The target was a protein from an Erysipelotrichaceae bacterium, annotated only as "Transcriptional", possibly represented here by a single domain.

Target sequence: MKELIDALQQFLYLNRPSRNTGDLSVGERMVMMALSRHLPIDKKSMLPSELGIHLGLSRSAVTPLLNSLEAKNYLKREVNPHDRRQILIIPFSDKMNFHEKRQHQIEKNLSVLSMEEQKQLLDLIDKLNSYTTETRESNP

Starting nanobody, numbered sequentially along its chain: QVQLQESGGGLVQPGGSLRLSCAASGTSSSLYRMGWYRQAPGKERELVASINRYGPGLYAESVEGRFTISRDNVKNTLYLQMNSLKPEDTAMYYCRDFFSESWGQGTQVTVSS

Predicted complex (target, then binder):
Amino acid sequence: MKELIDALQQFLYLNRPSRNTGDLSVGERMVMMALSRHLPIDKKSMLPSELGIHLGLSRSAVTPLLNSLEAKNYLKREVNPHDRRQILIIPFSDKMNFHEKRQHQIEKNLSVLSMEEQKQLLDLIDKLNSYTTETRESNP
Amino acid sequence: QVQLQESGGGLVQPGGSLRLSCAASGTSSSLYRMGWYRQAPGKERELVASINRYGPGLYAESVEGRFTISRDNVKNTLYLQMNSLKPEDTAMYYCRDFFSESWGQGTQVTVSS
Repeated sequence: MKELIDALQQFLYLNRPSRNTGDLSVGERMVMMALSRHLPIDKKSMLPSELGIHLGLSRSAVTPLLNSLEAKNYLKREVNPHDRRQILIIPFSDKMNFHEKRQHQIEKNLSVLSMEEQKQLLDLIDKLNSYTTETRESNP
Repeated sequence: QVQLQESGGGLVQPGGSLRLSCAASGTSSSLYRMGWYRQAPGKERELVASINRYGPGLYAESVEGRFTISRDNVKNTLYLQMNSLKPEDTAMYYCRDFFSESWGQGTQVTVSS
């Protein structure tokens, strides 16, 4: 148990955000990296609900991050011209290049793991996150 | 290479229920995070629900409380229980395996009086 905890803390330290990431918080950075991962090549926008699902965050946790990122000119929100009840998140392409480069670096580091090791790691992290979510909902 | 096949769509009256299924084949070990998307005519495809192997399901605001995502890890099958259906739920519904990025062919759900 102690060795695993030490290894996890070392992993978080070695993968901490660079000081050069400018004015973005951890949460804001998570949003921008999720947009870079989950927008298909021929799609330029995402729904806030879809983003929340990918991040595992409620609408109330996502909305302040979107407000801040829009104020910082990282993205805009527009009414969907084909469905006026939907608000689309549209990241600015020049802001996406930095996060795509960061995403590529993370992918390169993970490639030291085999495909099976990557699947096992994902499953273990999902198990831990699902337990933590259940515990927080039971013990607010 | 994961292959996904949706079923269970159909025509239903407002307030009715449907249960969608997505059967996976081609590998027994690739079902980790899965989700349901829908695309209404003239609209963007949207993610409506997702689940990992341990739950709980995560839902779009428009379907929360009405739809329930679930899975059978032994059968490698994903489900979407759709209750209190509304005309705006009319769409082609697609299953997705996020890790392989595979899609099913879709099943049509039509909610009409």

Each effect described rests on the assessment of a predicted interface, so structures and outcomes alike were computed, not measured.

## Step 1: G55→M + L58→F

With these two CDR2 swaps, the incumbent, which was the starting design, was predicted to remain the better binder. M55 lay against target S130 and T133 but lacked the backbone hydrogen bond that G55 had made to S130. F58 kept the contact with target I53 and added G56. Elsewhere, binder N52 lost its hydrogen bond to S130, and R33 and F99 lost some packing. The added bulk may not have repaid the two missing hydrogen bonds.

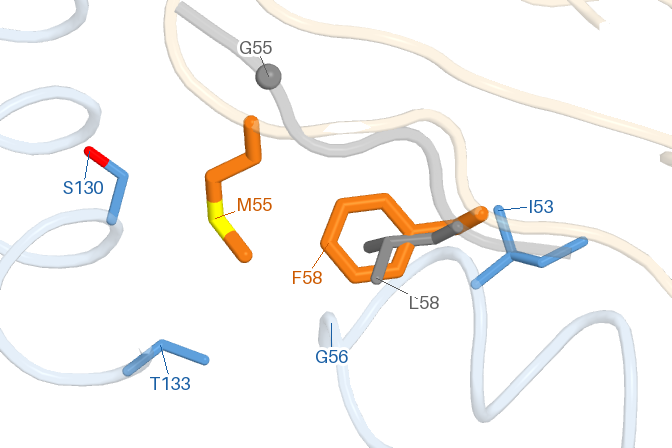
G55→M + L58→F near target I53, G56, S130 and T133, with old side chains gray, new ones orange and target residues blue. Throughout, dashed lines are the polar contacts of just the one model drawn; the text follows the consensus of the predictions, so the two can differ.

## Step 2: S29→N + Y32→E

For this binder, the CDR1 pair was predicted to be roughly binding-neutral, and the incumbent stayed. Neither residue at 29 touched the target steadily. Y32 had rested on target K119 and D123, whereas E32 rested on K119 and L122. An acid plausibly suited the lysine better than the aspartate, making this an even trade.

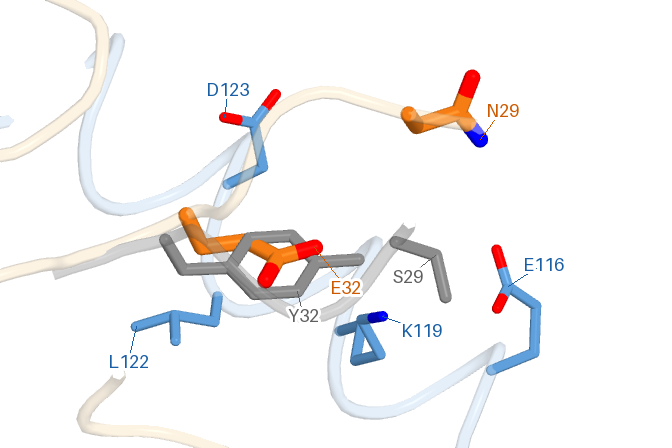
Y32→E + S29→N with target E116, K119, L122 and D123.

## Step 3: R33→G + Y59→S

These swaps in CDR1 and CDR2 greatly weakened predicted binding, and the variant could not be placed reliably on the target. Binder R33 had packed against target D126 and formed a salt bridge with it, while Y59 had only grazed target I53. Losing the charge pair seemed the likelier cause.

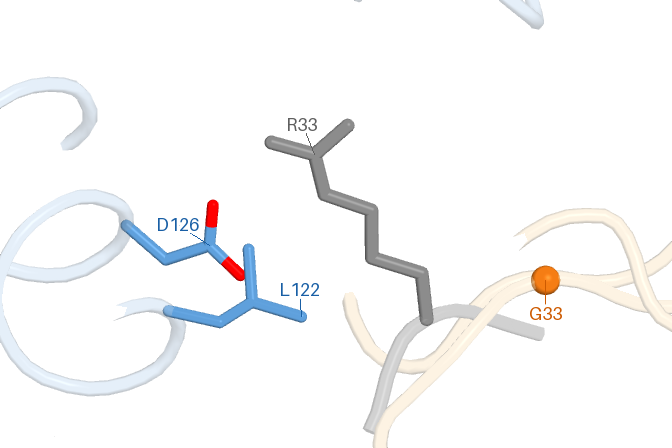
R33→G with target L122 and D126.

## Step 4: R33→K + N52→R

Modelled engagement of the target by this variant waned sharply, leaving no dependable binding geometry. Lysine kept the positive charge of R33 but had less reach and fewer hydrogen-bond donors. In CDR2, N52 had sat against target D126 and hydrogen-bonded to S130, in a space arginine may have overfilled. Positive charge near D126 was apparently not enough.

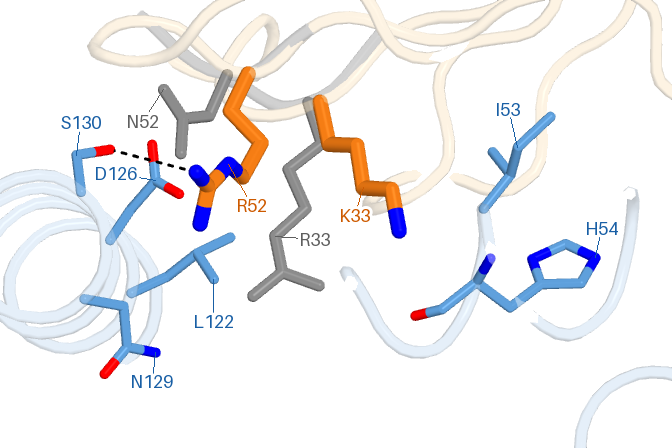
R33→K + N52→R with target I53, H54, L122, D126, N129 and S130.

## Step 5: N52→Y + L58→F

This complex was predicted to bind far less tightly than the incumbent, and its arrangement was uncertain. Phenylalanine preserved the hydrophobic character of binder position 58, beside target I53. Tyrosine at 52 was the more drastic change, since its ring probably could not fit where a short amide had bonded to target S130.

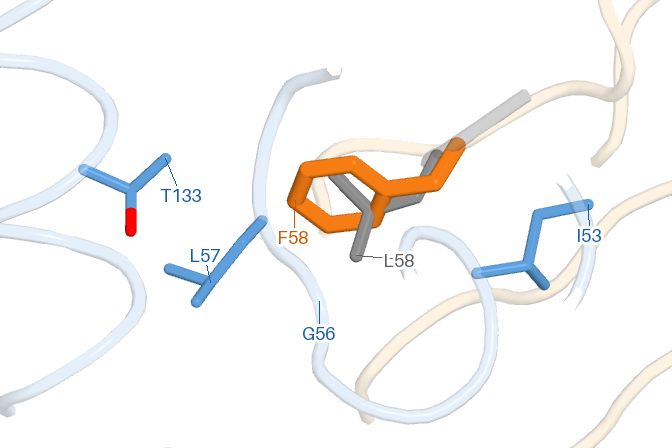
L58→F with target I53, G56, L57 and T133.

## Step 6: L58→S + F98→D

Once these swaps were made, the incumbent was by far the better predicted binder, and the variant found no convincing position. Serine removed most of the nonpolar surface that L58 had offered target I53. F98, in CDR3, had only brushed target H54, so its contacts explained little, although an acid there might have disturbed the loop.

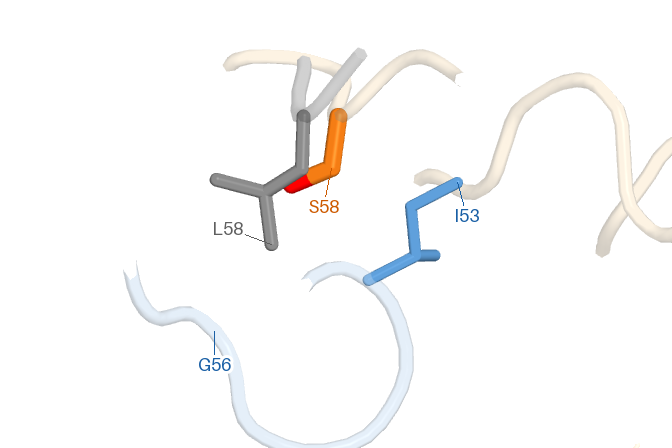
L58→S with target I53 and G56.

## Step 7: Y32→K + S50→T

For this binder, the pair severely hindered predicted binding and gave no trustworthy complex. Y32 had lain against target K119 and D123, and a lysine in its place may have been repelled by K119. Binder S50, in CDR2, had scarcely reached target I53, but a branched threonine could have crowded its own neighbors.

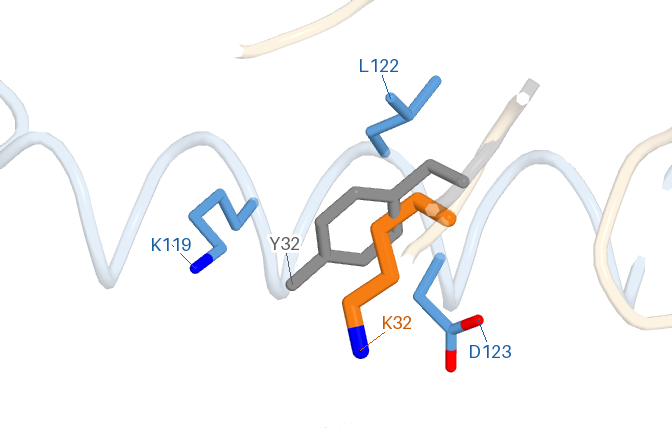
Y32→K with target K119, L122 and D123.

## Step 8: L58→F + F99→W

These swaps in CDR2 and CDR3 strengthened predicted binding, and the variant became the incumbent. F58 covered target G56 as well as I53. W99 retained the contacts of F99 with target M115, K119 and L122 and extended to Q118. Binder L47 also gained target H54, and P56 gained T133, while binder K43 lost its packing against D83.

Larger rings probably covered more of the exposed surface at both sites, though neither swap was tested alone. The presence of F58 here suggested that its partners had caused the losses in steps 1 and 5.

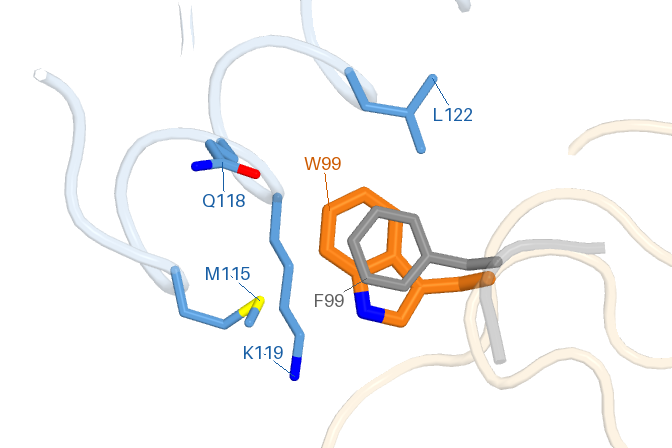
F99→W with target M115, Q118, K119 and L122.

## Step 9: R53→F + F98→D

Predicted engagement by this variant fell steeply, with no clear mode of binding. Binder R53, in CDR2, had formed a salt bridge with target D123, which phenylalanine could not supply. However, F98→D had also accompanied the collapse in step 6, so either swap might have been responsible.

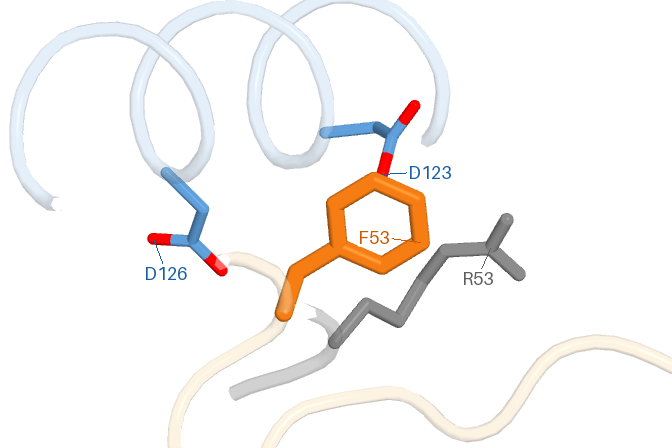
R53→F with target D123 and D126, the variant laid onto the earlier design's pose.

## Step 10: N52→W + Y54→N

The modelled complex bound far less tightly than the incumbent and had no well-defined structure. Binder Y54 had hydrogen-bonded to target D123 while lying across D123, D126 and K127, and asparagine was probably too short to do both. Tryptophan meanwhile put a bulky ring in place of the N52 amide that had bonded to target S130.

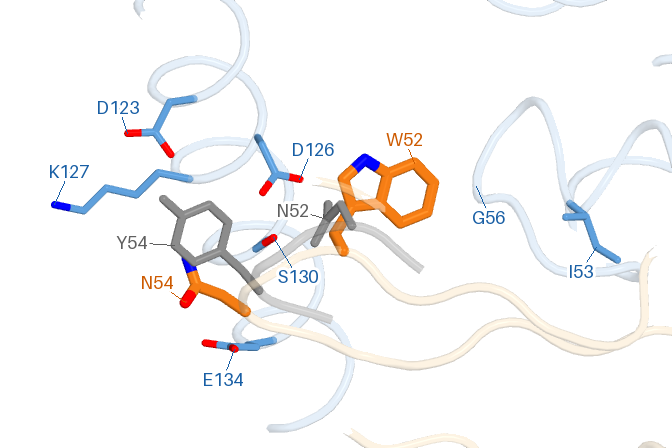
Y54→N + N52→W with target I53, G56, D123, D126, K127, S130 and E134.

## Step 11: S29→G + Y32→L

With these CDR1 swaps, the incumbent was outperformed in the prediction, and the variant replaced it. L32 met the same target residues as Y32 had in the incumbent, K119, L122 and D123, and G29 remained as marginal to K119 as serine had been. The notable gain was a backbone hydrogen bond from binder S30 to target K119. A flexible glycine, a smaller hydrophobic side chain, or both may have let the loop settle into that bond.

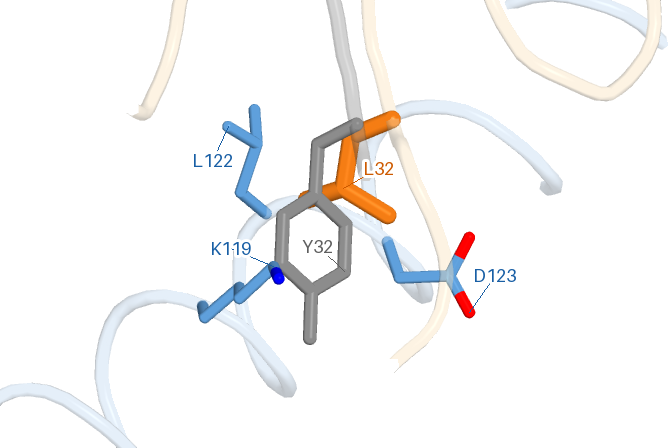
Y32→L with target K119, L122 and D123.

## Step 12: R33→N + R53→D

For this binder, the pair was expected to hinder binding heavily, and no reliable placement emerged. The swaps removed the salt bridges to both target D126 and D123. Aspartate at binder position 53 also brought negative charge toward this acidic stretch of helix, probably turning attraction into repulsion.

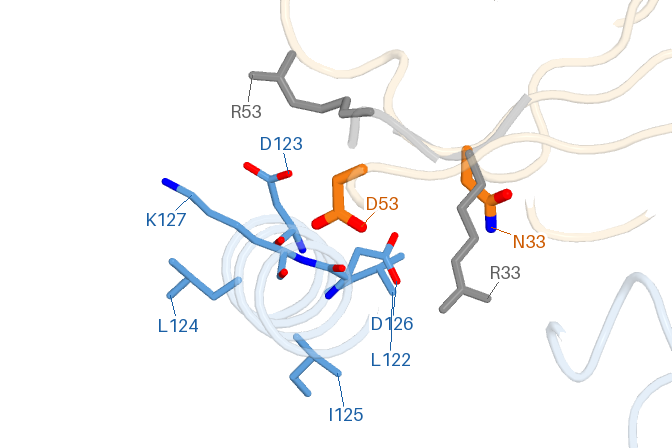
R33→N + R53→D with target L122, D123, L124, I125, D126 and K127, the variant laid onto the earlier design's pose.

## Step 13: L32→E + F58→T

These swaps in CDR1 and CDR2 weakened predicted binding, and the incumbent stayed. E32 gained a salt bridge with target K119 and kept L122 but no longer touched D123. T58 reached only target I53, whereas F58 had spanned I53, G56 and L57. Since glutamate had been tolerated in step 2, the shrunken hydrophobic patch was a plausible cause, though leucine may also have suited position 32 better.

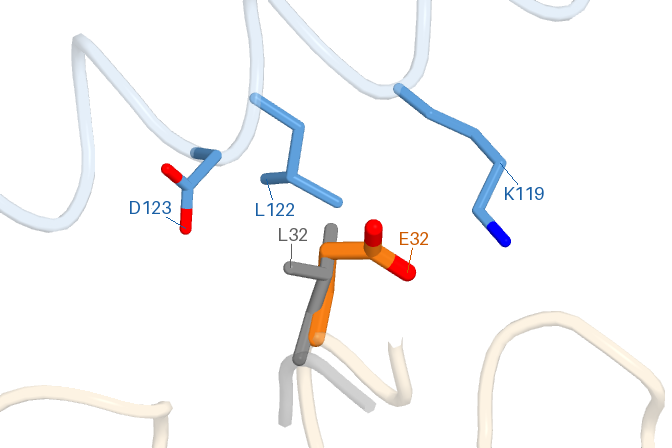
L32→E with target K119, L122 and D123.

## Step 14: R33→V + N52→D

Computed engagement by this variant dropped drastically, and its position on the target was unresolved. Valine could not reproduce the salt bridge from R33 to target D126. Aspartate matched N52 in size but placed a negative charge beside that same acid, so poor charge complementarity was a likely explanation.

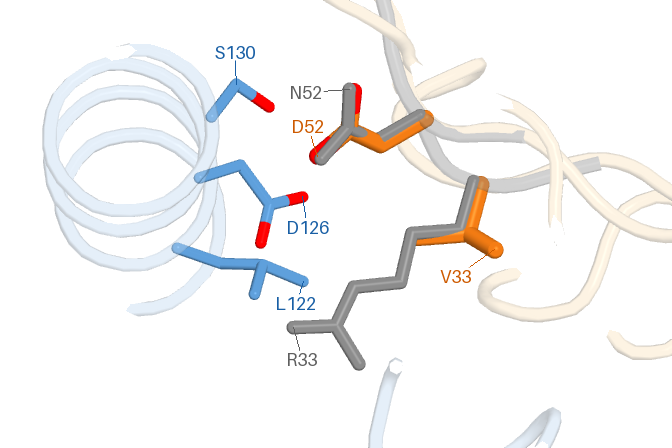
N52→D + R33→V with target L122, D126 and S130, the variant laid onto the earlier design's pose.

## Step 15: R33→N + G55→I

This complex was predicted to bind far less tightly than the incumbent and could not be modelled with confidence. Asparagine lacked the charge and length with which R33 had engaged target D126. Isoleucine may also have strained CDR2 where the G55 backbone had bonded to target S130.

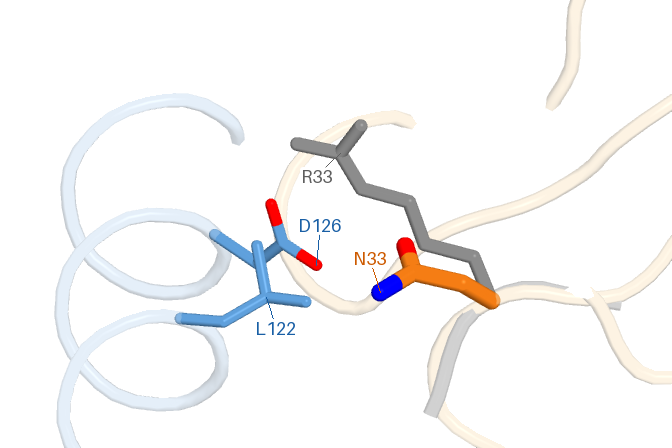
R33→N with target L122 and D126, the variant laid onto the earlier design's pose.

## What the target favored

The best design came from step 11 and carried S29→G + Y32→L + L58→F + F99→W. It had a confidently modelled interface and was predicted to bind far better than the starting nanobody.

Final sequence: QVQLQESGGGLVQPGGSLRLSCAASGTSGSLLRMGWYRQAPGKERELVASINRYGPGFYAESVEGRFTISRDNVKNTLYLQMNSLKPEDTAMYYCRDFWSESWGQGTQVTVSS

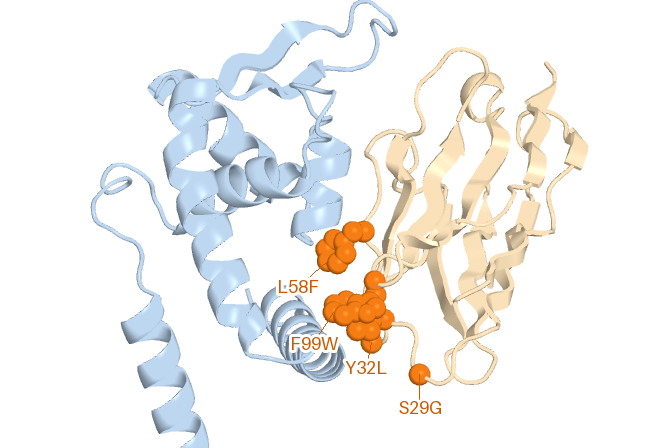
The whole final complex, with the target pale blue, the binder pale orange and side chains that differ from the start as orange spheres.

The predictions favored keeping a polar core against the target helix bearing D123, D126 and S130. Binder R33 and R53 paired with the two acids, Y54 supplied a ring and a hydrogen bond, and N52 and the G55 backbone bonded to S130. Every variant that altered this core fared worse, although swaps always came in pairs, so individual contributions remained inferred.

Around the core, the predictions favored hydrophobic coverage: phenylalanine at binder position 58 over target I53, G56 and L57, tryptophan at 99 over M115, Q118, K119 and L122, and leucine at 32 together with glycine at 29. The framework added contacts that no swap tested, including binder L47 against target E50 and I53 and a salt bridge from binder E61 to target R59.

The predictions argued against replacing either arginine, even R33 with lysine, and against bulk at binder positions 52 or 55, acids at 52, 53 or 98, lysine at 32, and small polar side chains at 54 or 58.